Fitting a Minibinder to a 2'-5' RNA Ligase Family Protein

A surface that mixes charged and oily groups poses a chemical problem: a binder must cover the nonpolar parts without leaving polar groups stripped of water and unpartnered. The target here, a 2'-5' RNA ligase family protein from Micromonosporaceae, offers such a surface on its strands and loops. All structures and binding effects below are computed, and none comes from experiment.

Target sequence: MVAAPARRVVVIFPNAANTGAVEGFRARWDPLAAQVRAHITLVFPFETDAAAADELRRSIAGVAARQAPFAIELVEPTIWEREYLFLLARQGGAEIGRLHHALYDALPEALKEGGFVPHMTIGRRQVPQEIEAAYHGARGLNLEVCGFARELTVYRIDPDGSRRAEVVVPLGKDPTGG

Starting binder, 77 residues in three helices: SKLSKEELYEVASKRIEELIDKYIKYTKAKRSGKKLKGVKPFTQKDLKELMDAFRALRDAGFTEFDKDEEWFADYFR

Predicted complex (target, then binder):
Amino acid sequence: MVAAPARRVVVIFPNAANTGAVEGFRARWDPLAAQVRAHITLVFPFETDAAAADELRRSIAGVAARQAPFAIELVEPTIWEREYLFLLARQGGAEIGRLHHALYDALPEALKEGGFVPHMTIGRRQVPQEIEAAYHGARGLNLEVCGFARELTVYRIDPDGSRRAEVVVPLGKDPTGG
Amino acid sequence: SKLSKEELYEVASKRIEELIDKYIKYTKAKRSGKKLKGVKPFTQKDLKELMDAFRALRDAGFTEFDKDEEWFADYFR
């Protein structure tokens, strides 16, 4: 057994000016909001050696270098797996999907995920009436996130559940320069 | 006919323990870089079955696996 394994996640924290409404919504509807700000998950949690940060940087650097920064629009509230509320991508979904697949190819220790949809989680409730209320609330507020992906972030989930960013890798340049 | 609350607990808790053990063995093997000989893969079907079992126990009022459920819930975020 690897002593004190660390779970890590690869995400995008969008560069967006208008996240206050989404963060306020998440504070009410998503218990995870206390631990990490709004993000787009690219690689779901996977177990790593505690000292793996440099290796992970190297593993994701090539993937990041091949993707230019891109625009993101997350606008469509959707209930996922009965208990989660997502905002789905209207713009940037293809780029998010390509990053997701390329990162899983580059990280053999990650658990293969099926049925990926580009998204930001904005709520989780285990009582069906509550997740439905959150869904209608998000629609009534016209929640959206509009911004840019400019970097990939690896954050660590410690055994006590706290989250902290460890690795930040910038996305590459536009291949045409312009 | 229907399982009693106690029978549900016995069936679901046993299945949860089996699936968590499968998960631990599989992820440890992958992380170590060893070949996966003799190690059954933990699949998306397994994950969905595990989450359904957690939910069944939670719905029946059992709290024993609440921390495990929260740990695995991140695979859907």

Each mutant is made from, and compared with, the best design so far, called the parent. Substitutions are always in the binder, and target residues are identified as such.

The first mutant is R77→Y, at the binder's C-terminus. The arginine forms a salt bridge with target D30 and rests against target L32 and Y84, close to the positive charge of target R124. The predicted outcome is improved engagement of the target. Tyrosine hydrogen-bonds to target D30, keeps the nonpolar contacts and adds packing against target T121 and R124, while its backbone still bonds to target T41, H119 and T121. The neutral ring probably fills the site better and relieves charge repulsion. This mutant becomes the parent.

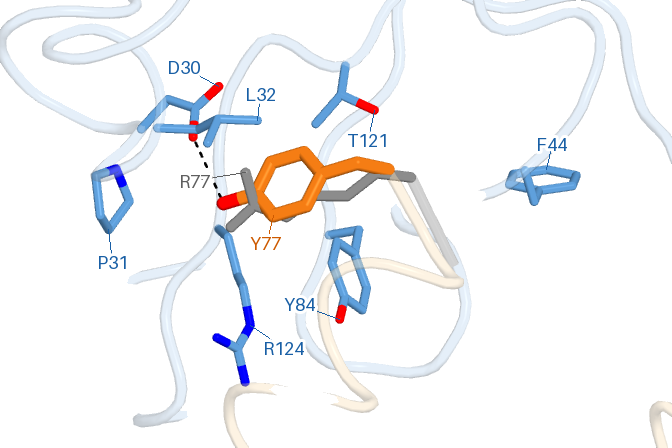
R77→Y near target D30, L32, Y84, T121 and R124, with the old side chain gray, the new one orange and target residues blue. Only one of the repeated predictions is pictured each time, with dashes for its possible hydrogen bonds; the discussion ignores those that don't recur across predictions.

Y75→L changes a helix 3 residue that lies against target L111. The prediction: a far worse binder. No reliable pose emerges, so the leucine's contacts are unknown. A branched side chain may be a poor substitute for the ring's reach and flat face.

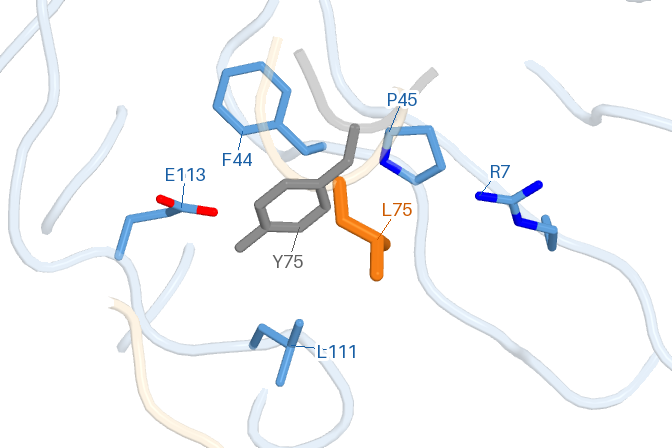
Y75→L beside target F44, P45 and L111.

D74→Q + Y75→F alters the same tyrosine and its neighbor, an aspartate that forms salt bridges with target R7 and R163. This mutant is predicted to lose much of its affinity. Phenylalanine packs against target F44 and L111, but glutamine merely touches target P45, and binder Y23 and R31 lose interactions with target E47. The missing salt bridges are a likely cause, although the substitutions cannot be judged separately.

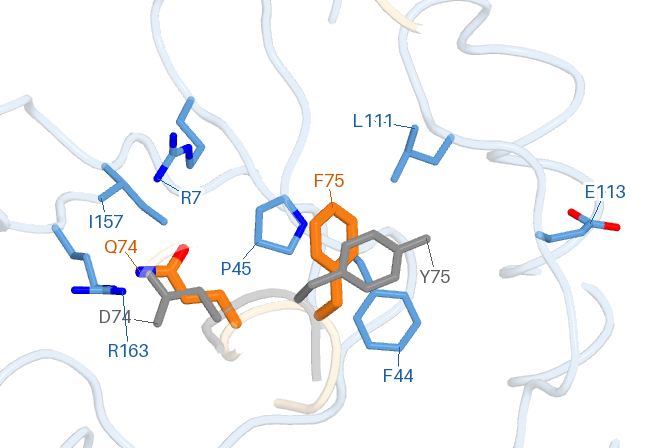
D74→Q + Y75→F among target R7, F44, P45, L111 and R163.

In F72→Y + A73→V, also in helix 3, the original phenylalanine only grazes target M1, and the alanine's backbone hydrogen-bonds to target Y84. The mutant is computed to bind far less well than the parent. The pose shifts, the bond to target Y84 disappears, and binder D74 loses its salt bridge with target R7. Valine's bulk and low helix propensity could be responsible, but so could the added hydroxyl.

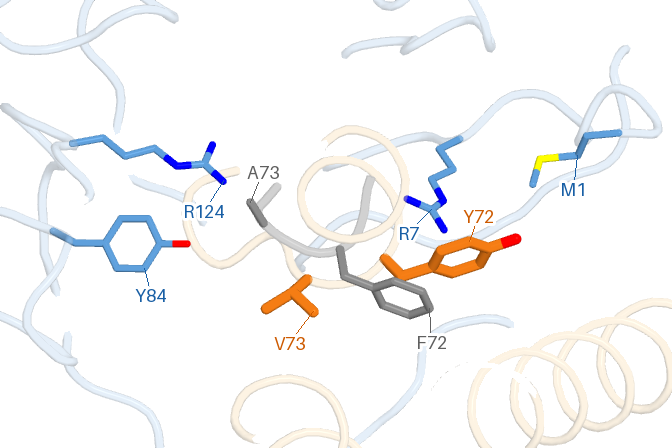
F72→Y + A73→V near target M1, R7 and Y84.

R55→H + F72→W replaces that lightly engaged phenylalanine along with a helix 2 arginine that pairs with target E83, close to target R82. The modelled result is a large loss of binding, with no dependable pose. Histidine is shorter and mostly neutral, so it probably cannot maintain the salt bridge, though the larger ring at 72 may also interfere.

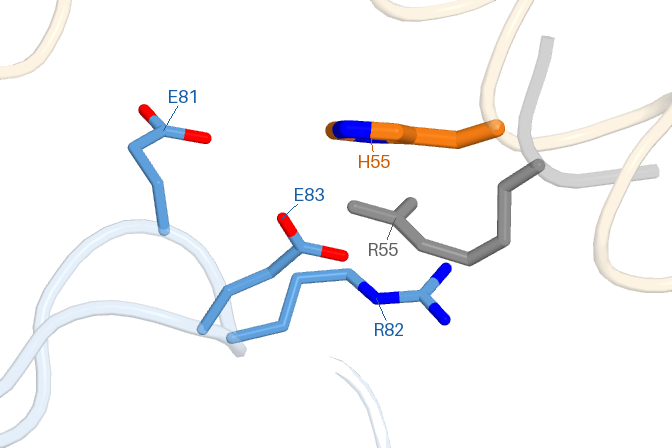
R55→H beside target E81, R82 and E83.

Y26→V + W71→L exchanges two aromatics for aliphatic residues. Y26, in helix 1, leans on target L111; W71, in helix 3, covers target M1 and R7 and bonds to the latter through its backbone. The forecast is a worse binder. Valine makes no consistent contact, and leucine retains only the backbone bond. Lost packing at either position could explain the decline.

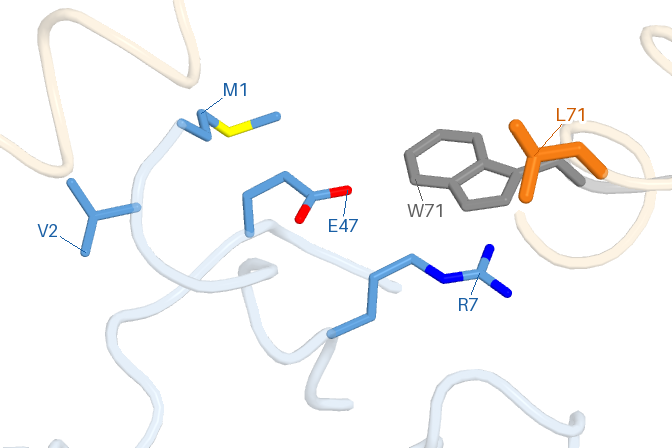
W71→L near target M1, V2, R7 and E47.

R58→T changes a helix 2 arginine that forms a salt bridge with target E83 and lies along target Q126. Predicted affinity falls sharply, and the complex cannot be modelled with confidence. Threonine has neither arginine's length nor its charge, and is less suited to a helix; any of these may matter.

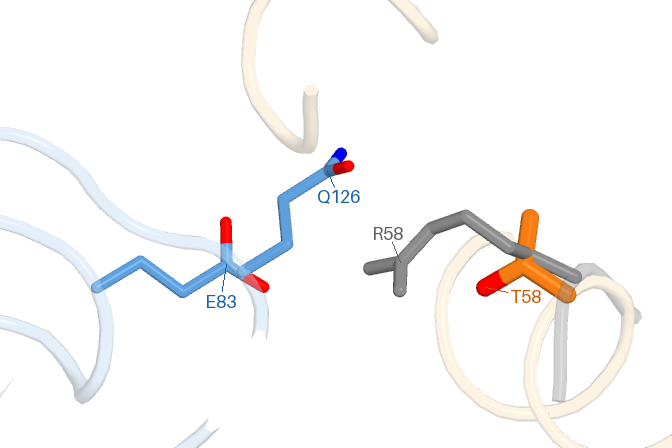
R58→T overlaid on the parent's pose, near target E83 and Q126.

W71→Y returns to the tryptophan over target M1 and R7. This mutant is expected to bind better than the parent. Tyrosine gives up target M1 but preserves the packing and backbone bond with target R7, and adds a hydrogen bond to target E47. It appears to combine a ring that suits the arginine with a hydroxyl that reaches the glutamate. The parent now carries R77→Y + W71→Y.

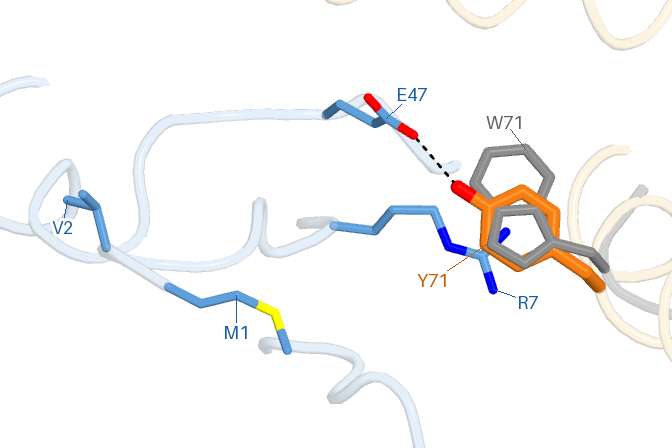
W71→Y among target M1, V2, R7 and E47.

K30→P + R31→Y falls in helix 1. The lysine bonds to the backbone of target P108 and touches target E109, while the arginine pairs with target E47 and contacts target P5 and T48. The computed effect on binding is a severe loss, and no credible pose is found. Proline lacks the amide hydrogen needed within a helix and may distort it, but removing the arginine could contribute too.

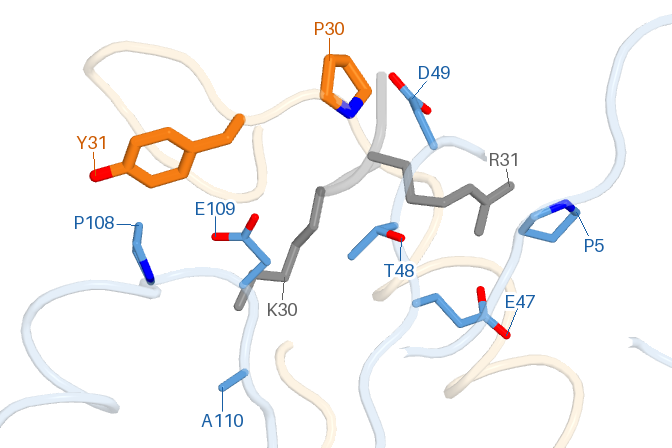
K30→P + R31→Y overlaid on the parent's pose, near target E47, T48, P108 and E109.

E69→Y replaces a helix 3 glutamate that hydrogen-bonds to target Q126 and sits near the like charge of target E83. The prediction: essentially no change in binding. Tyrosine packs against both residues and hydrogen-bonds to target E83, but binder R58 loses its salt bridge to that glutamate. Gains and losses seem to cancel, and the parent is retained.

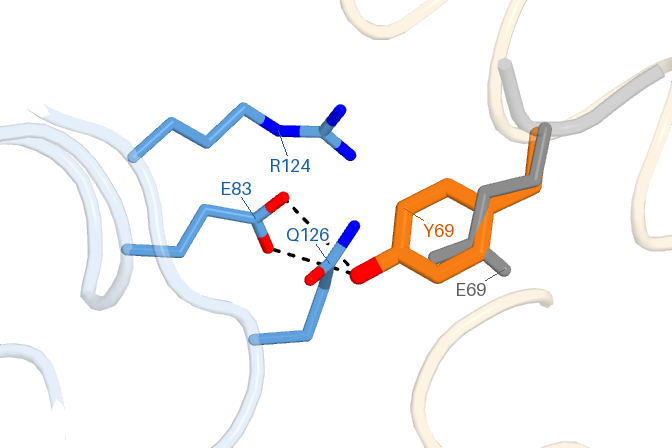
E69→Y near target E83, R124 and Q126.

D74→V changes only the aspartate that bridges target R7 and R163. The mutant's modelled affinity drops steeply. Valine touches target P45 but offers neither arginine a countercharge, which suggests that this ion pairing is central to the interface.

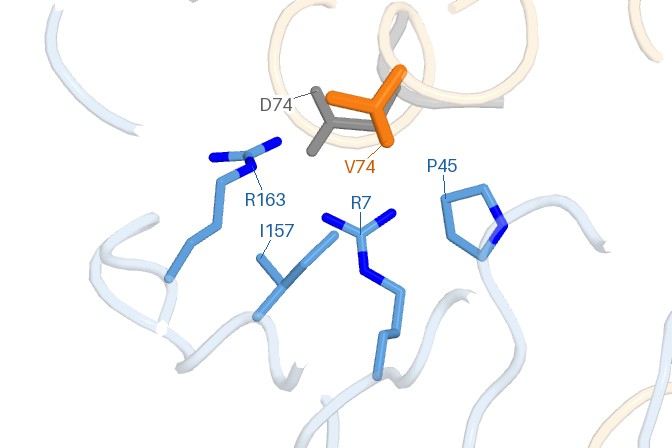
D74→V among target R7, P45, I157 and R163.

K30→L + Q44→W replaces the lysine at target P108 and E109, together with a helix 2 glutamine that only brushes target E113 in the parent. The calculations rate this mutant a better binder than the parent. Leucine loses the hydrogen bond but still contacts target E109, and binder R31 loses its salt bridge with target E47. Tryptophan spreads over target F44, K112, E113 and G114. That new packing is the likelier source of the gain, though neither substitution is tested alone. Both pass into the parent.

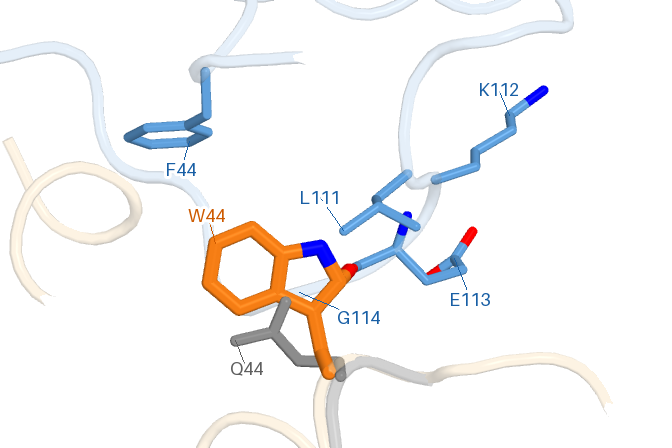
Q44→W beside target F44, K112, E113 and G114.

D74→L puts a larger aliphatic residue in place of the aspartate paired with target R7 and R163. Engagement of the target is predicted to weaken. Leucine finds target L32, but the salt bridges are gone. As with valine, nonpolar contact apparently cannot repay the loss of charge.

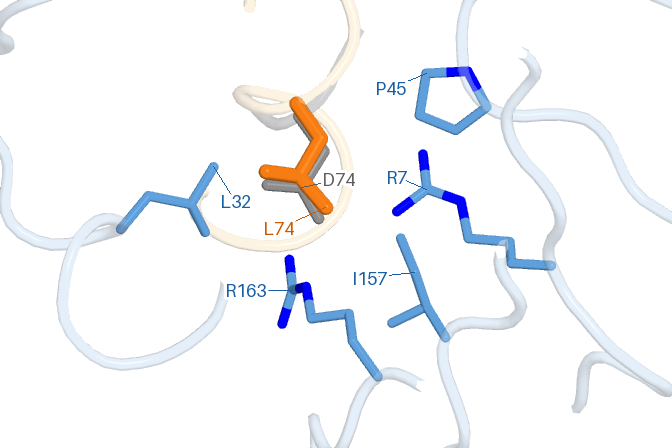
D74→L among target R7, L32, P45 and R163.

E69→N shortens and neutralizes the glutamate that bonds to target Q126 near target E83. The expected result: a poorer binder. Asparagine scarcely reaches target R124 and Q126. Since neutral tyrosine is tolerated here, the shortfall probably lies in reach more than in charge.

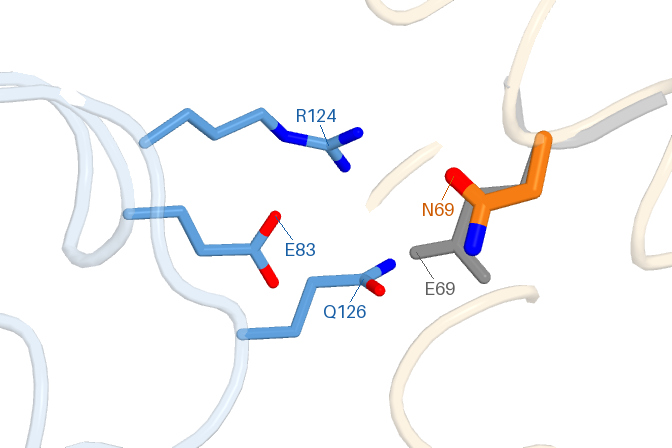
E69→N near target E83, R124 and Q126.

Y71→E replaces the ring that lies against target R7 and hydrogen-bonds to target E47. The mutant suffers a large loss of predicted affinity. Glutamate keeps the backbone bond and forms a salt bridge with target R7, but the ring packing and the bond to target E47 vanish, and binder D74 no longer packs against target R7. An extra ion pair seems a poor trade for aromatic cover, especially near another carboxylate.

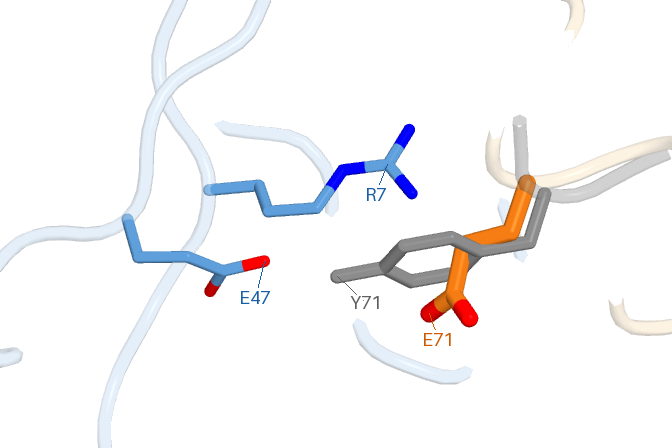
Y71→E beside target R7 and E47.

The best design overall carries K30→L + Q44→W + W71→Y + R77→Y. It is predicted to bind far better than the starting design, with a confidently modelled interface.

Final sequence: SKLSKEELYEVASKRIEELIDKYIKYTKALRSGKKLKGVKPFTWKDLKELMDAFRALRDAGFTEFDKDEEYFADYFY

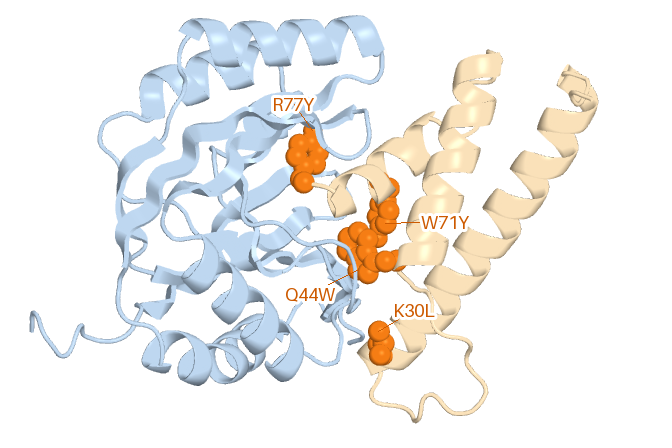
The final complex, with the target pale blue, the binder pale orange and the side chains that differ from the start as orange spheres.

The predictions favor aromatic packing around well-placed charges, with helix 3 and the C-terminus carrying much of the interface. They favor tyrosine at binder position 77 for target D30, L32 and R124, tyrosine at 71 for target R7 and E47, and a ring at 75 against target L111. Tryptophan at 44, tested only alongside leucine at 30, covers target F44 and the K112 to G114 loop. Position 74 needs its aspartate for target R7 and R163. Arginine at 58 is best kept facing target E83, as, less certainly, is arginine at 55. Position 69 accepts glutamate or tyrosine, both long enough to engage target Q126.

The predictions disfavor neutral residues at 74, leucine at 75, an acid at 71, and short side chains at 58 or 69. Proline at 30, valine at 26 or 73, and larger rings at 72 also warrant caution, although the evidence against them comes only from combined substitutions.